The target is an HTH luxR-type domain-containing protein from Alphaproteobacteria, possibly a single domain of it.

Target sequence: MTGDDPLAVDADEEARLRELMRLLRKADAAAGAEEELIGEFRIPRSRIPERHIEGIRTLTKTEAAVLRFLGWGRANADIATLLVISENTVRVHLNNMCRKLELDGVRELNALAGLFFHPLT

Starting minibinder sequence: SERERLEQVRNILRIVARDLRSLSGEMFLYVLSSLANLAGSTGLSSESARRIRAVYDRAFDEILRATASGASPDVLEDVKRRSVRELQAILDAA

Structure prediction before any mutation:
């Protein structure tokens, strides 16, 4: 049996990643990063590919909330419960966002949500 | 100064290249977005800054598609390696 644990991060690797994050935060502050709003959530504009900027700006508050829950791994049924709407209504929001963001479907939308809502700091 | 910020960009890229396998796709894209943002405030030409931004935009799309399709880890590693190689070339020519 191998002792490999894919979830383990040794102390040296974690320390190096923490230092990298510190350098990045310092660099971002010095450069004066612009931000965009996704609903009420702020994200550095540099994290949004150019082709998605206009679509991001057209998201409704409900669409932005759905996108955020997708980024946190919530299933459609859970999102419907959290927002007090039907699951069919959630699917309509997903389809509208795919169109606005020029994505090929919900799998790409899920991936994009995960990439946007990566923990900062 | 612009020279100091350029040195910082090169130093961050060196660290990224050293630790590349430890970076998830999400973390890698976060780092690249910061490099692209910082590169806009260095003494690099507008052309070099645009090329750095383009590396980010392409890597984003490739990682997005790999994630959506459940691609093997090798695909992610190839995207990260190519992206770093391209950034190194841009900075070396600067």
């Amino acid at each position: 049996m191998t002792g490999d644990d894919p979830l383990a991060v040794d102390a040296d690797e974690e320390a190096r990643l923490r230092e990298l994050m510190r350098l990045l935060r310092k660099a971002d502050a010095a450069a004066g990063a612009e931000e965009e709003l996704i609903g009420e959530f702020r994200i550095p504009r540099s994290r949004i590919p150019e082709r998605h900027i206009e679509g991001i700006r057209t998201l409704t508050k409900t669409e932005a909330a759905v996108l955020r829950f997708l980024g946190w791994g919530r299933a459609n049924a859970d999102i419907a419960t959290l927002l007090v709407i039907s699951e069919n209504t959630v699917r309509v929001h997903l389809n509208n966002m795919c169109r606005k963001l020029e994505l090929d479907g919900v799998r790409e939308l899920n991936a994009l949500a995960g990439l946007f809502f990566h923990p900062l700091t | 100064s612009e020279r100091e910020r350029l040195e910082q960009v090169r130093n961050i890229l060196r660290i990224v290249a050293r630790d590349l396998r430890s970076l998830s796709g999400e973390m890698f894209l976060y780092v690249l977005s910061s490099l692209a943002n910082l590169a806009g405030s260095t003494g690099l030409s507008s052309e070099s800054a645009r090329r750095i931004r383009a590396v980010y935009d392409r890597a984003f799309d490739e990682i997005l598609r790999a994630t959506a399709s459940g691609a093997s880890p090798d695909v992610l590693e190839d995207v990260k390696r190519r992206s770093v190689r391209e950034l190194q070339a841009i900075l070396d020519a600067a």

All structures and binding outcomes described here came from computation, and none was measured in an experiment.

## Variant 1: S22T and N37R

With S22T and N37R, the binder ranked worse than the starting design. Its loop residue S22 had hydrogen-bonded to target E13, and N37, in helix 2, had rested against target A33. Threonine kept the hydroxyl, whereas arginine added length and charge beside a small nonpolar residue. The variant could not be placed reliably on the target, so neither change could be singled out. The starting design remained the current lead.

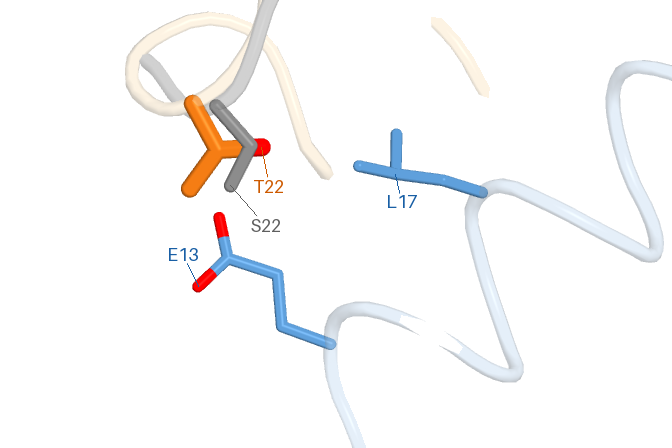
S22T near target E13 and L17, overlaid on the earlier design's pose, with the old side chain gray, the new one orange and target residues blue. Only one of the repeated predictions is pictured each time, with dashes for its possible hydrogen bonds; the text counts only contacts that most of the models share.

## Variant 2: S33W and T67V

The pair S33W and T67V was predicted to be deleterious. Binder S33, in helix 2, had fitted against target S46 and R47, while T67, in helix 3, had touched target A111. Valine is about the size of threonine, but tryptophan may have been too large for the space a serine had filled. The modelled complex was too uncertain to confirm this.

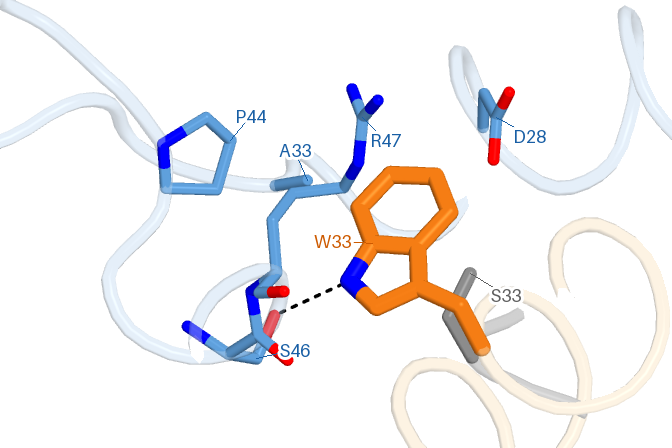
S33W with target D28, S46 and R47.

## Variant 3: L38F, S41H and Y56V

Predicted binding was much weaker with L38F, S41H and Y56V. In helix 2, L38 had contacted target A27 and S41 had grazed target A31, and both became bulkier rings. In helix 3, Y56 had lain against target R47 and hydrogen-bonded to its backbone, which a valine side chain cannot do. Crowding or the missing bond could have contributed, but no dependable pose emerged.

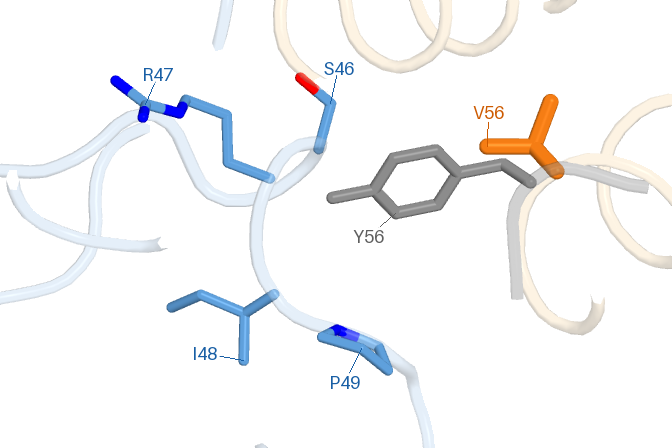
Y56V near target R47 and P49, superimposed on the earlier design's pose.

## Variant 4: S34F and D57T

A binder carrying S34F and D57T was less likely to bind, by the model. S34, in helix 2, had hydrogen-bonded to target D28, and phenylalanine offered that carboxylate no donor. D57, in helix 3, had sat against target P49. Losing the polar pairing was a plausible cost, although the variant's own contacts could not be established.

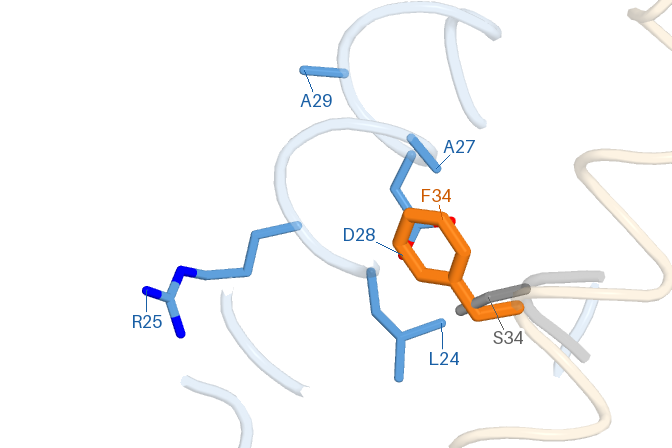
S34F near target L24, A27 and D28, overlaid on the earlier design's pose.

## Variant 5: F60Y and R65H

Two changes in helix 3, F60Y and R65H, ranked worse than the current lead. Binder F60 had nestled among target P49, L115 and F116, a nonpolar setting where an added hydroxyl might have lacked a partner. Replacing R65 should have eased repulsion from target R51, but the pair brought no net benefit, and its position on the target was uncertain.

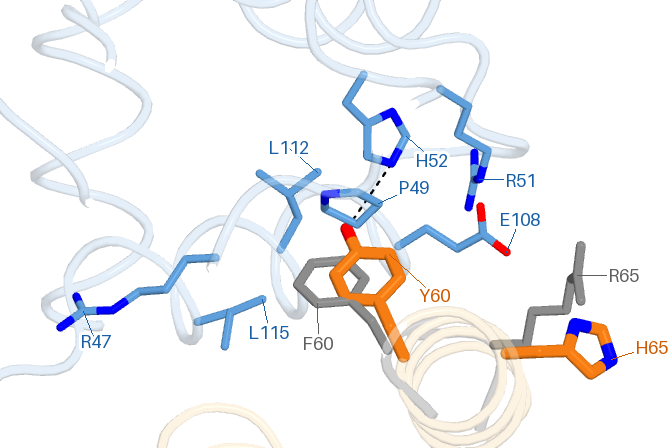
F60Y and R65H with target P49, R51 and L115.

## Variant 6: R18W, N37L and Y56E

Together, R18W, N37L and Y56E were predicted to be strongly deleterious. The first removed a positive charge in helix 1 near target R16, and the second put a nonpolar side chain where N37 had met target A33. The third gave up the tyrosine that had held target R47. Glutamate might seem a natural partner for arginine, but it lacks tyrosine's ring and donor hydroxyl. Without a trustworthy pose, the cause stayed open.

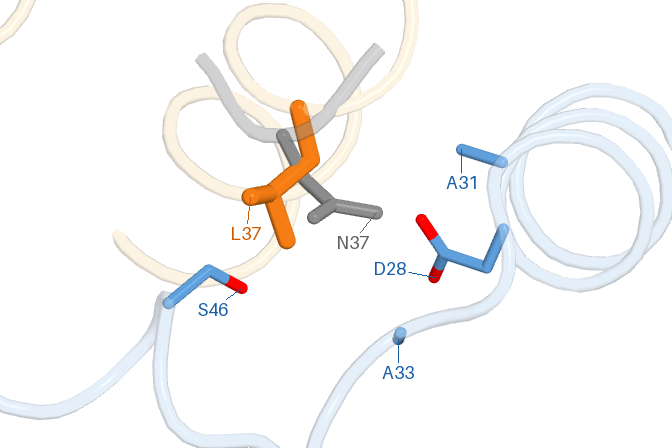
N37L near target A33 and S46, superimposed on the earlier design's pose.

## Variant 7: I12V and S22D

The combination of I12V and S22D ranked far worse. Binder I12, in helix 1, had leaned on target L24, and valine shortened its reach. Aspartate at position 22 put a negative charge where serine had hydrogen-bonded to the acidic target E13. Repulsion and looser packing were both reasonable suspects, but the model settled on no clear binding mode.

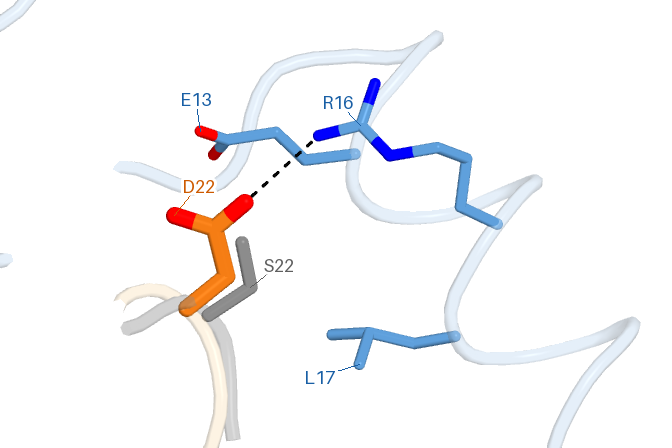
S22D with target E13, R16 and L17.

## Variant 8: Y56I and L64V

Y56I with L64V gave weaker predicted binding. Isoleucine could not reproduce the hydrogen bond from binder Y56 to the backbone of target R47. L64, further along helix 3, had touched target E108, A111, L112 and L115, and the smaller valine may have underfilled that site. These were inferences from the old contacts, since the new arrangement was unresolved.

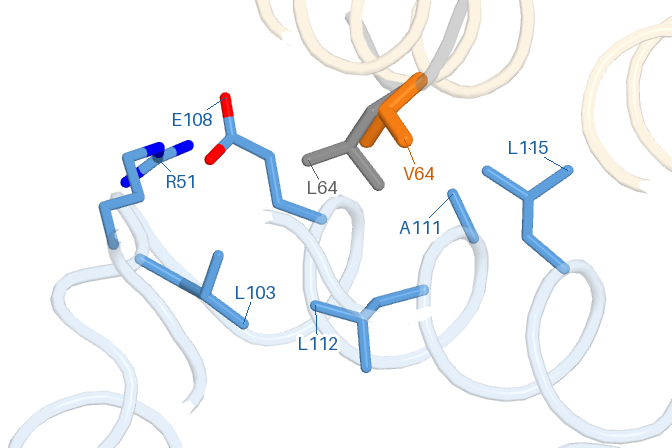
L64V near target E108, A111, L112 and L115, overlaid on the earlier design's pose.

## Variant 9: Y30E and D57V

The model rated the binder much less likely to bind with Y30E and D57V. Y30, in helix 2, had spanned target M21, L24, R47 and L120. Apart from the arginine, these neighbors were hydrophobic and probably a poor home for a carboxylate. Valine also replaced the aspartate beside target P49, and the lack of a reliable pose left the two effects entangled.

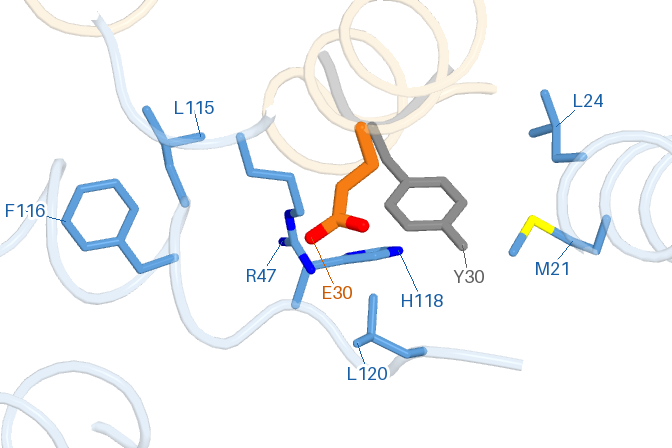
Y30E near target M21, L24, R47 and L120, superimposed on the earlier design's pose.

## Variant 10: R18E and Y30L

The variant with R18E and Y30L ranked worse. In principle, reversing the charge at binder position 18 could have turned repulsion from target R16 into attraction. Leucine kept position 30 hydrophobic, though with less reach than tyrosine toward target M21, L24 and L120. No credible complex was obtained, and the old contacts did not settle which change was costly.

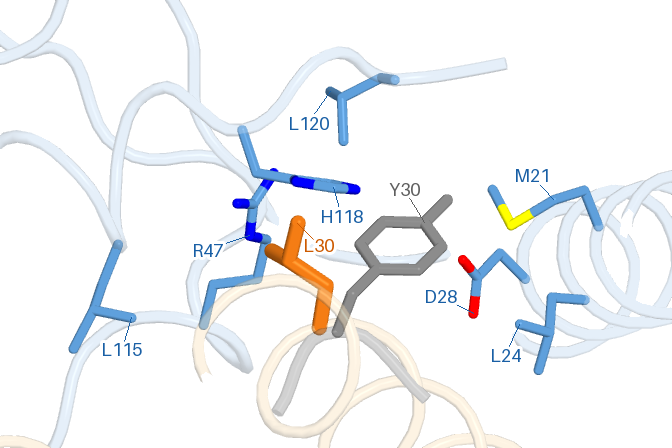
Y30L near target M21, L24 and R47, overlaid on the earlier design's pose.

## Variant 11: E26F and D57L

Introducing E26F and D57L was predicted to be deleterious. Binder E26, in helix 2, had lain against target L115 and H118, and D57 against target P49. Both changes swapped an acid for a hydrophobic side chain, which might have been expected to suit leucine and proline neighbors. The variant's placement was doubtful, so the reason remained unclear. The starting design was still the current lead.

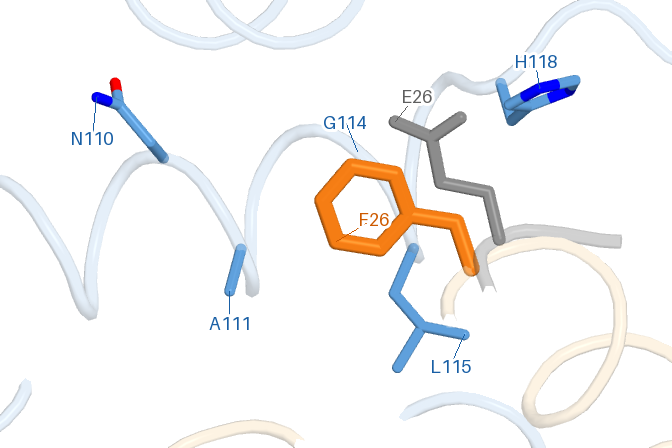
E26F with target G114, L115 and H118.

## Variant 12: S22T, M27I and L64I

With S22T, M27I and L64I, the binder ranked far better. T22 only brushed target E13, without the hydrogen bond serine had made. In helix 2, I27 met target L17, where methionine had met M21. I64 kept leucine's target partners, E108, A111, L112 and L115. Elsewhere in helix 3, Y56 gained contact with target P49, and D57 formed a hydrogen bond to the backbone of target E50.

The branched isoleucines may have seated the helices more snugly, but no single change could be credited. All three were carried forward in the new current lead.

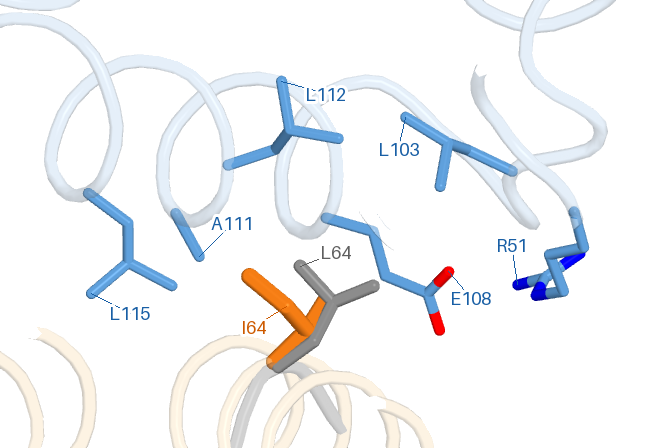
L64I with target E108, A111, L112 and L115.

## Variant 13: R3E and Y30L

Predicted binding was stronger after R3E and Y30L. Position 3, in helix 1, made no lasting target contact as either residue. L30 kept tyrosine's contact with target R47 but exchanged M21, L24 and L120 for L115 and H118. Binder I27 and V31 picked up target M21 and L20, respectively, and E26 hydrogen-bonded to the backbone of target L115. Binder I15 lost target L20, I64 lost target L115, and R18 no longer sat close to the like-charged target R16.

Y30L had also been part of variant 10, which ranked worse, so its effect may have depended on the surrounding sequence or been outweighed by the accompanying change. Both changes joined the current lead.

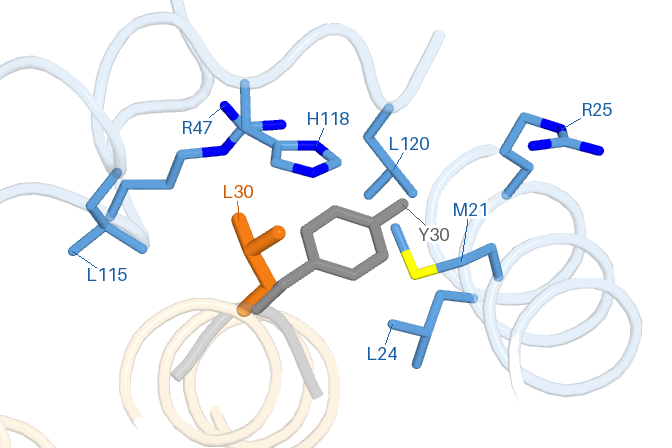
Y30L with target R47, L115 and H118.

## Variant 14: D19G and E77D

D19G and E77D together were predicted to be beneficial. In the loop after helix 1, D19 had formed a salt bridge with target R16, and G19 instead hydrogen-bonded to that arginine through its backbone. Binder I15 also gained a backbone hydrogen bond and close contact with R16. I12 reached target L23, while I27 lost target L17.

Glycine's flexibility may have let the binder's main chain settle around the arginine. Position 77, in helix 4, had no persistent target contact before or after, though an indirect effect could not be excluded. This variant became the current lead.

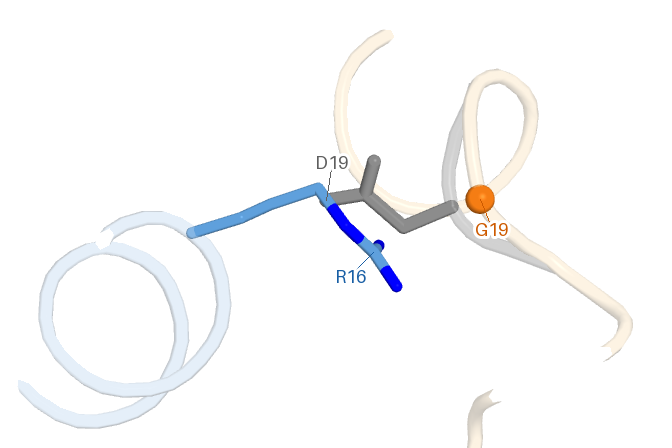
D19G with target R16.

## Variant 15: T22S and I27M

Restoring two starting residues with T22S and I27M was predicted to be neutral. In the current lead, T22 hydrogen-bonded to target E13 and R16, and serine did the same. Methionine, like isoleucine, rested on target M21, and binder S33 added a backbone hydrogen bond to target S46. The result hinted that L64I had mattered most in variant 12, although the surrounding sequence had since changed. The current lead kept T22 and I27.

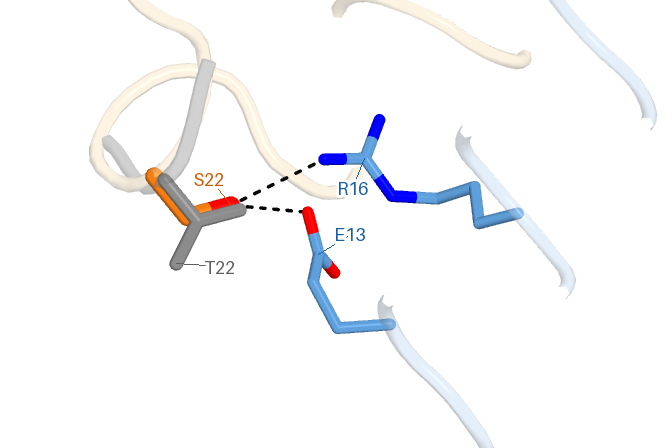
T22S with target E13 and R16.

## Variant 16: I15V and V16E

The neighboring helix 1 changes I15V and V16E ranked far worse. I15 had touched target R16 and E19 and hydrogen-bonded to R16 through its backbone, whereas V15 held no steady contact. Binder E16 formed a salt bridge with target R16, but also brought a charge against target L20, which valine had covered.

Binder G19 lost its bond to target R16, I12 lost target L24, and S33 lost target R47. New contacts from binder L23, I27 and L35 to target L17, H118 and L24, respectively, did not compensate. The salt bridge apparently came at the expense of a better overall fit.

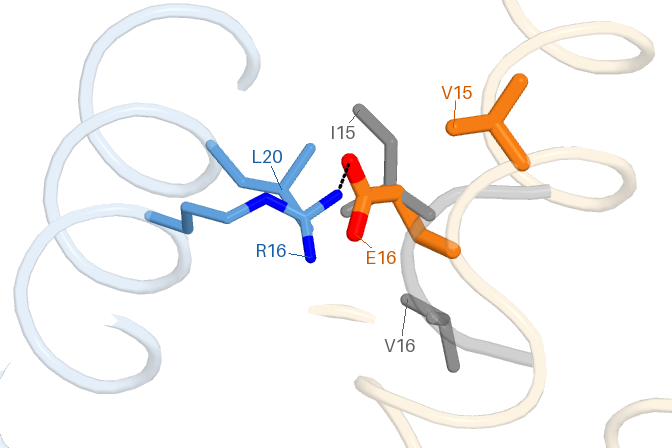
I15V and V16E with target R16 and L20, the old binder overlaid on the new pose.

## Variant 17: I27L and R65L

By the model, I27L and R65L made the binder less likely to bind. I27 had sat firmly against target M21, while leucine only skimmed L17, M21 and L120. Position 65 made glancing contact with target E108 as either residue, though leucine gave up any charge attraction. Binder I15 also lost its contact and hydrogen bond with target R16. Since methionine had been tolerated at position 27, any cost there probably reflected shape rather than hydrophobicity.

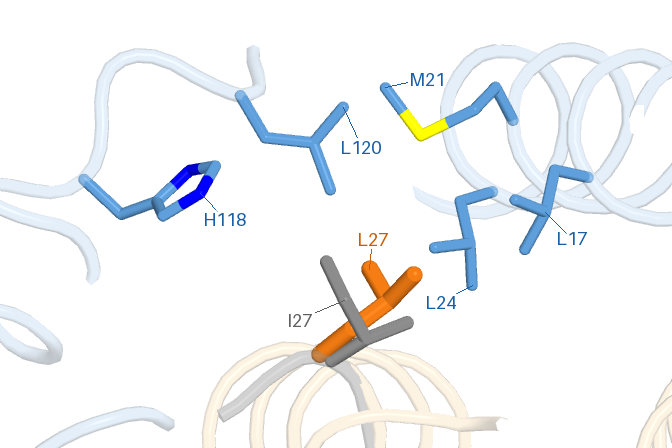
I27L with target L17, M21 and L120.

## Variant 18: N11D, E26I and R53F

Predicted binding became much weaker with N11D, E26I and R53F. In helix 1, N11 had just reached target L23, and aspartate lost that light touch. I26 kept target L115 but let go of H118, which binder I27 picked up. In helix 3, R53 had lain against target S46 and hydrogen-bonded to its backbone, whereas phenylalanine made no stable contact. Binder D57 also lost its bond to the backbone of target E50. Losing these polar anchors may have explained much of the drop.

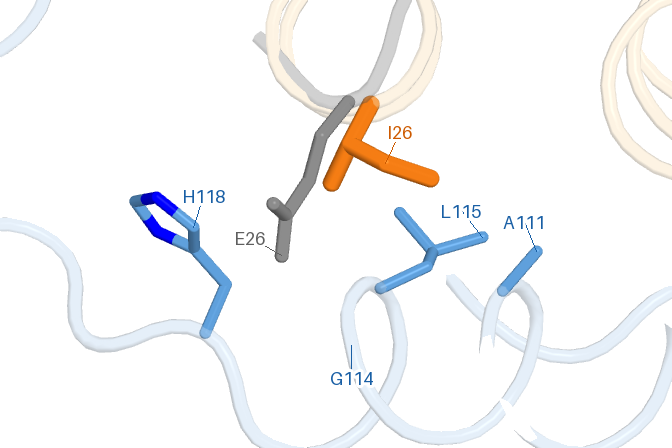
E26I with target L115 and H118.

## Variant 19: I12Q, D57W and F60L

The set I12Q, D57W and F60L was predicted to be highly deleterious. Glutamine put a polar group where I12 had covered target L23 and L24. Tryptophan replaced the compact D57, which had touched target P49 and hydrogen-bonded to the backbone of E50. Leucine removed the ring with which F60 had contacted target P49, H52, L112, L115 and F116. Any of these could have hurt, and the model gave no convincing pose to distinguish them.

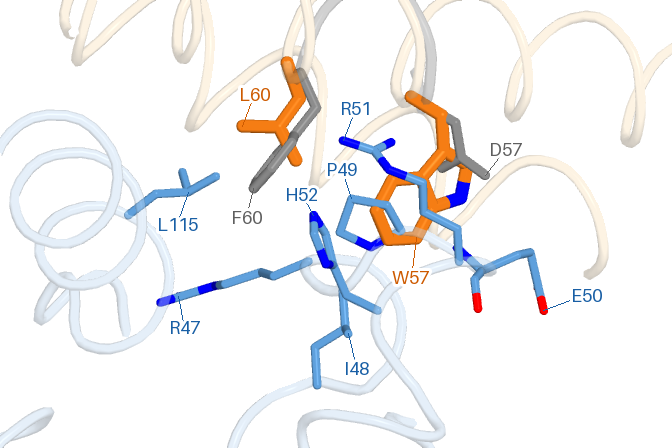
F60L and D57W near target P49, E50, H52 and L115, superimposed on the earlier design's pose.

## The final design

The best design overall was variant 14, which carried R3E, D19G, S22T, M27I, Y30L, L64I and E77D. It ranked far better than the starting design, and its interface was modelled with confidence.

Final sequence: SEEERLEQVRNILRIVARGLRTLSGEIFLLVLSSLANLAGSTGLSSESARRIRAVYDRAFDEIIRATASGASPDVLDDVKRRSVRELQAILDAA

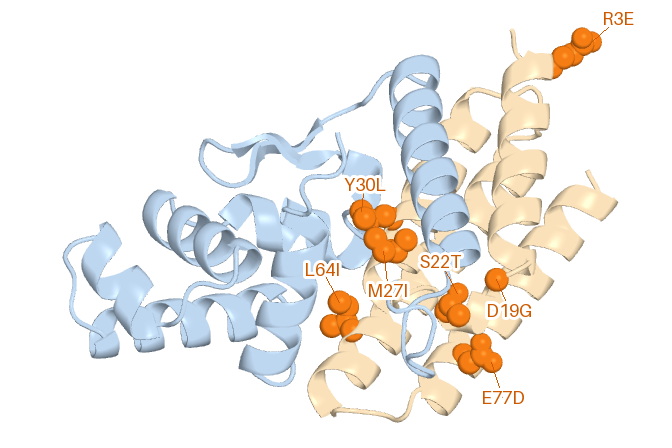
The whole final complex, with the target pale blue, the binder pale orange and side chains that differ from the start shown as orange spheres.

## What this target wants from a binder

Because changes were always tested in groups, the preferences at individual positions remained inferences. The predictions favored hydrophobic side chains on two target surfaces. Binder I12, V16, V31 and isoleucine or methionine at 27 covered target L20, M21, L23 and L24. Binder L29, L30, F60 and I64 gathered over the patch formed by target A111, L112, L115 and F116, with E26 alongside at L115 and H118.

They also favored hydrogen bonds to the target's backbone, from binder R53 to S46, Y56 to R47 and D57 to E50. Every variant that replaced one of these binder residues ranked worse. Nearby, binder D61 paired with target R51, S34 bonded to target D28, and the small S33 fitted beside target S46 and R47. At target R16, the favored arrangement used the backbones of binder I15 and G19, with serine or threonine at 22 bridging to target E13.

The predictions argued against acidic residues at binder positions 16, 22 and 30, bulky rings at 33 and 34, and smaller side chains at 12, 15, 60 and 64. They also disfavored trading the polar anchors for hydrophobic bulk, or gaining a salt bridge at the cost of the packing and backbone hydrogen bonds around it.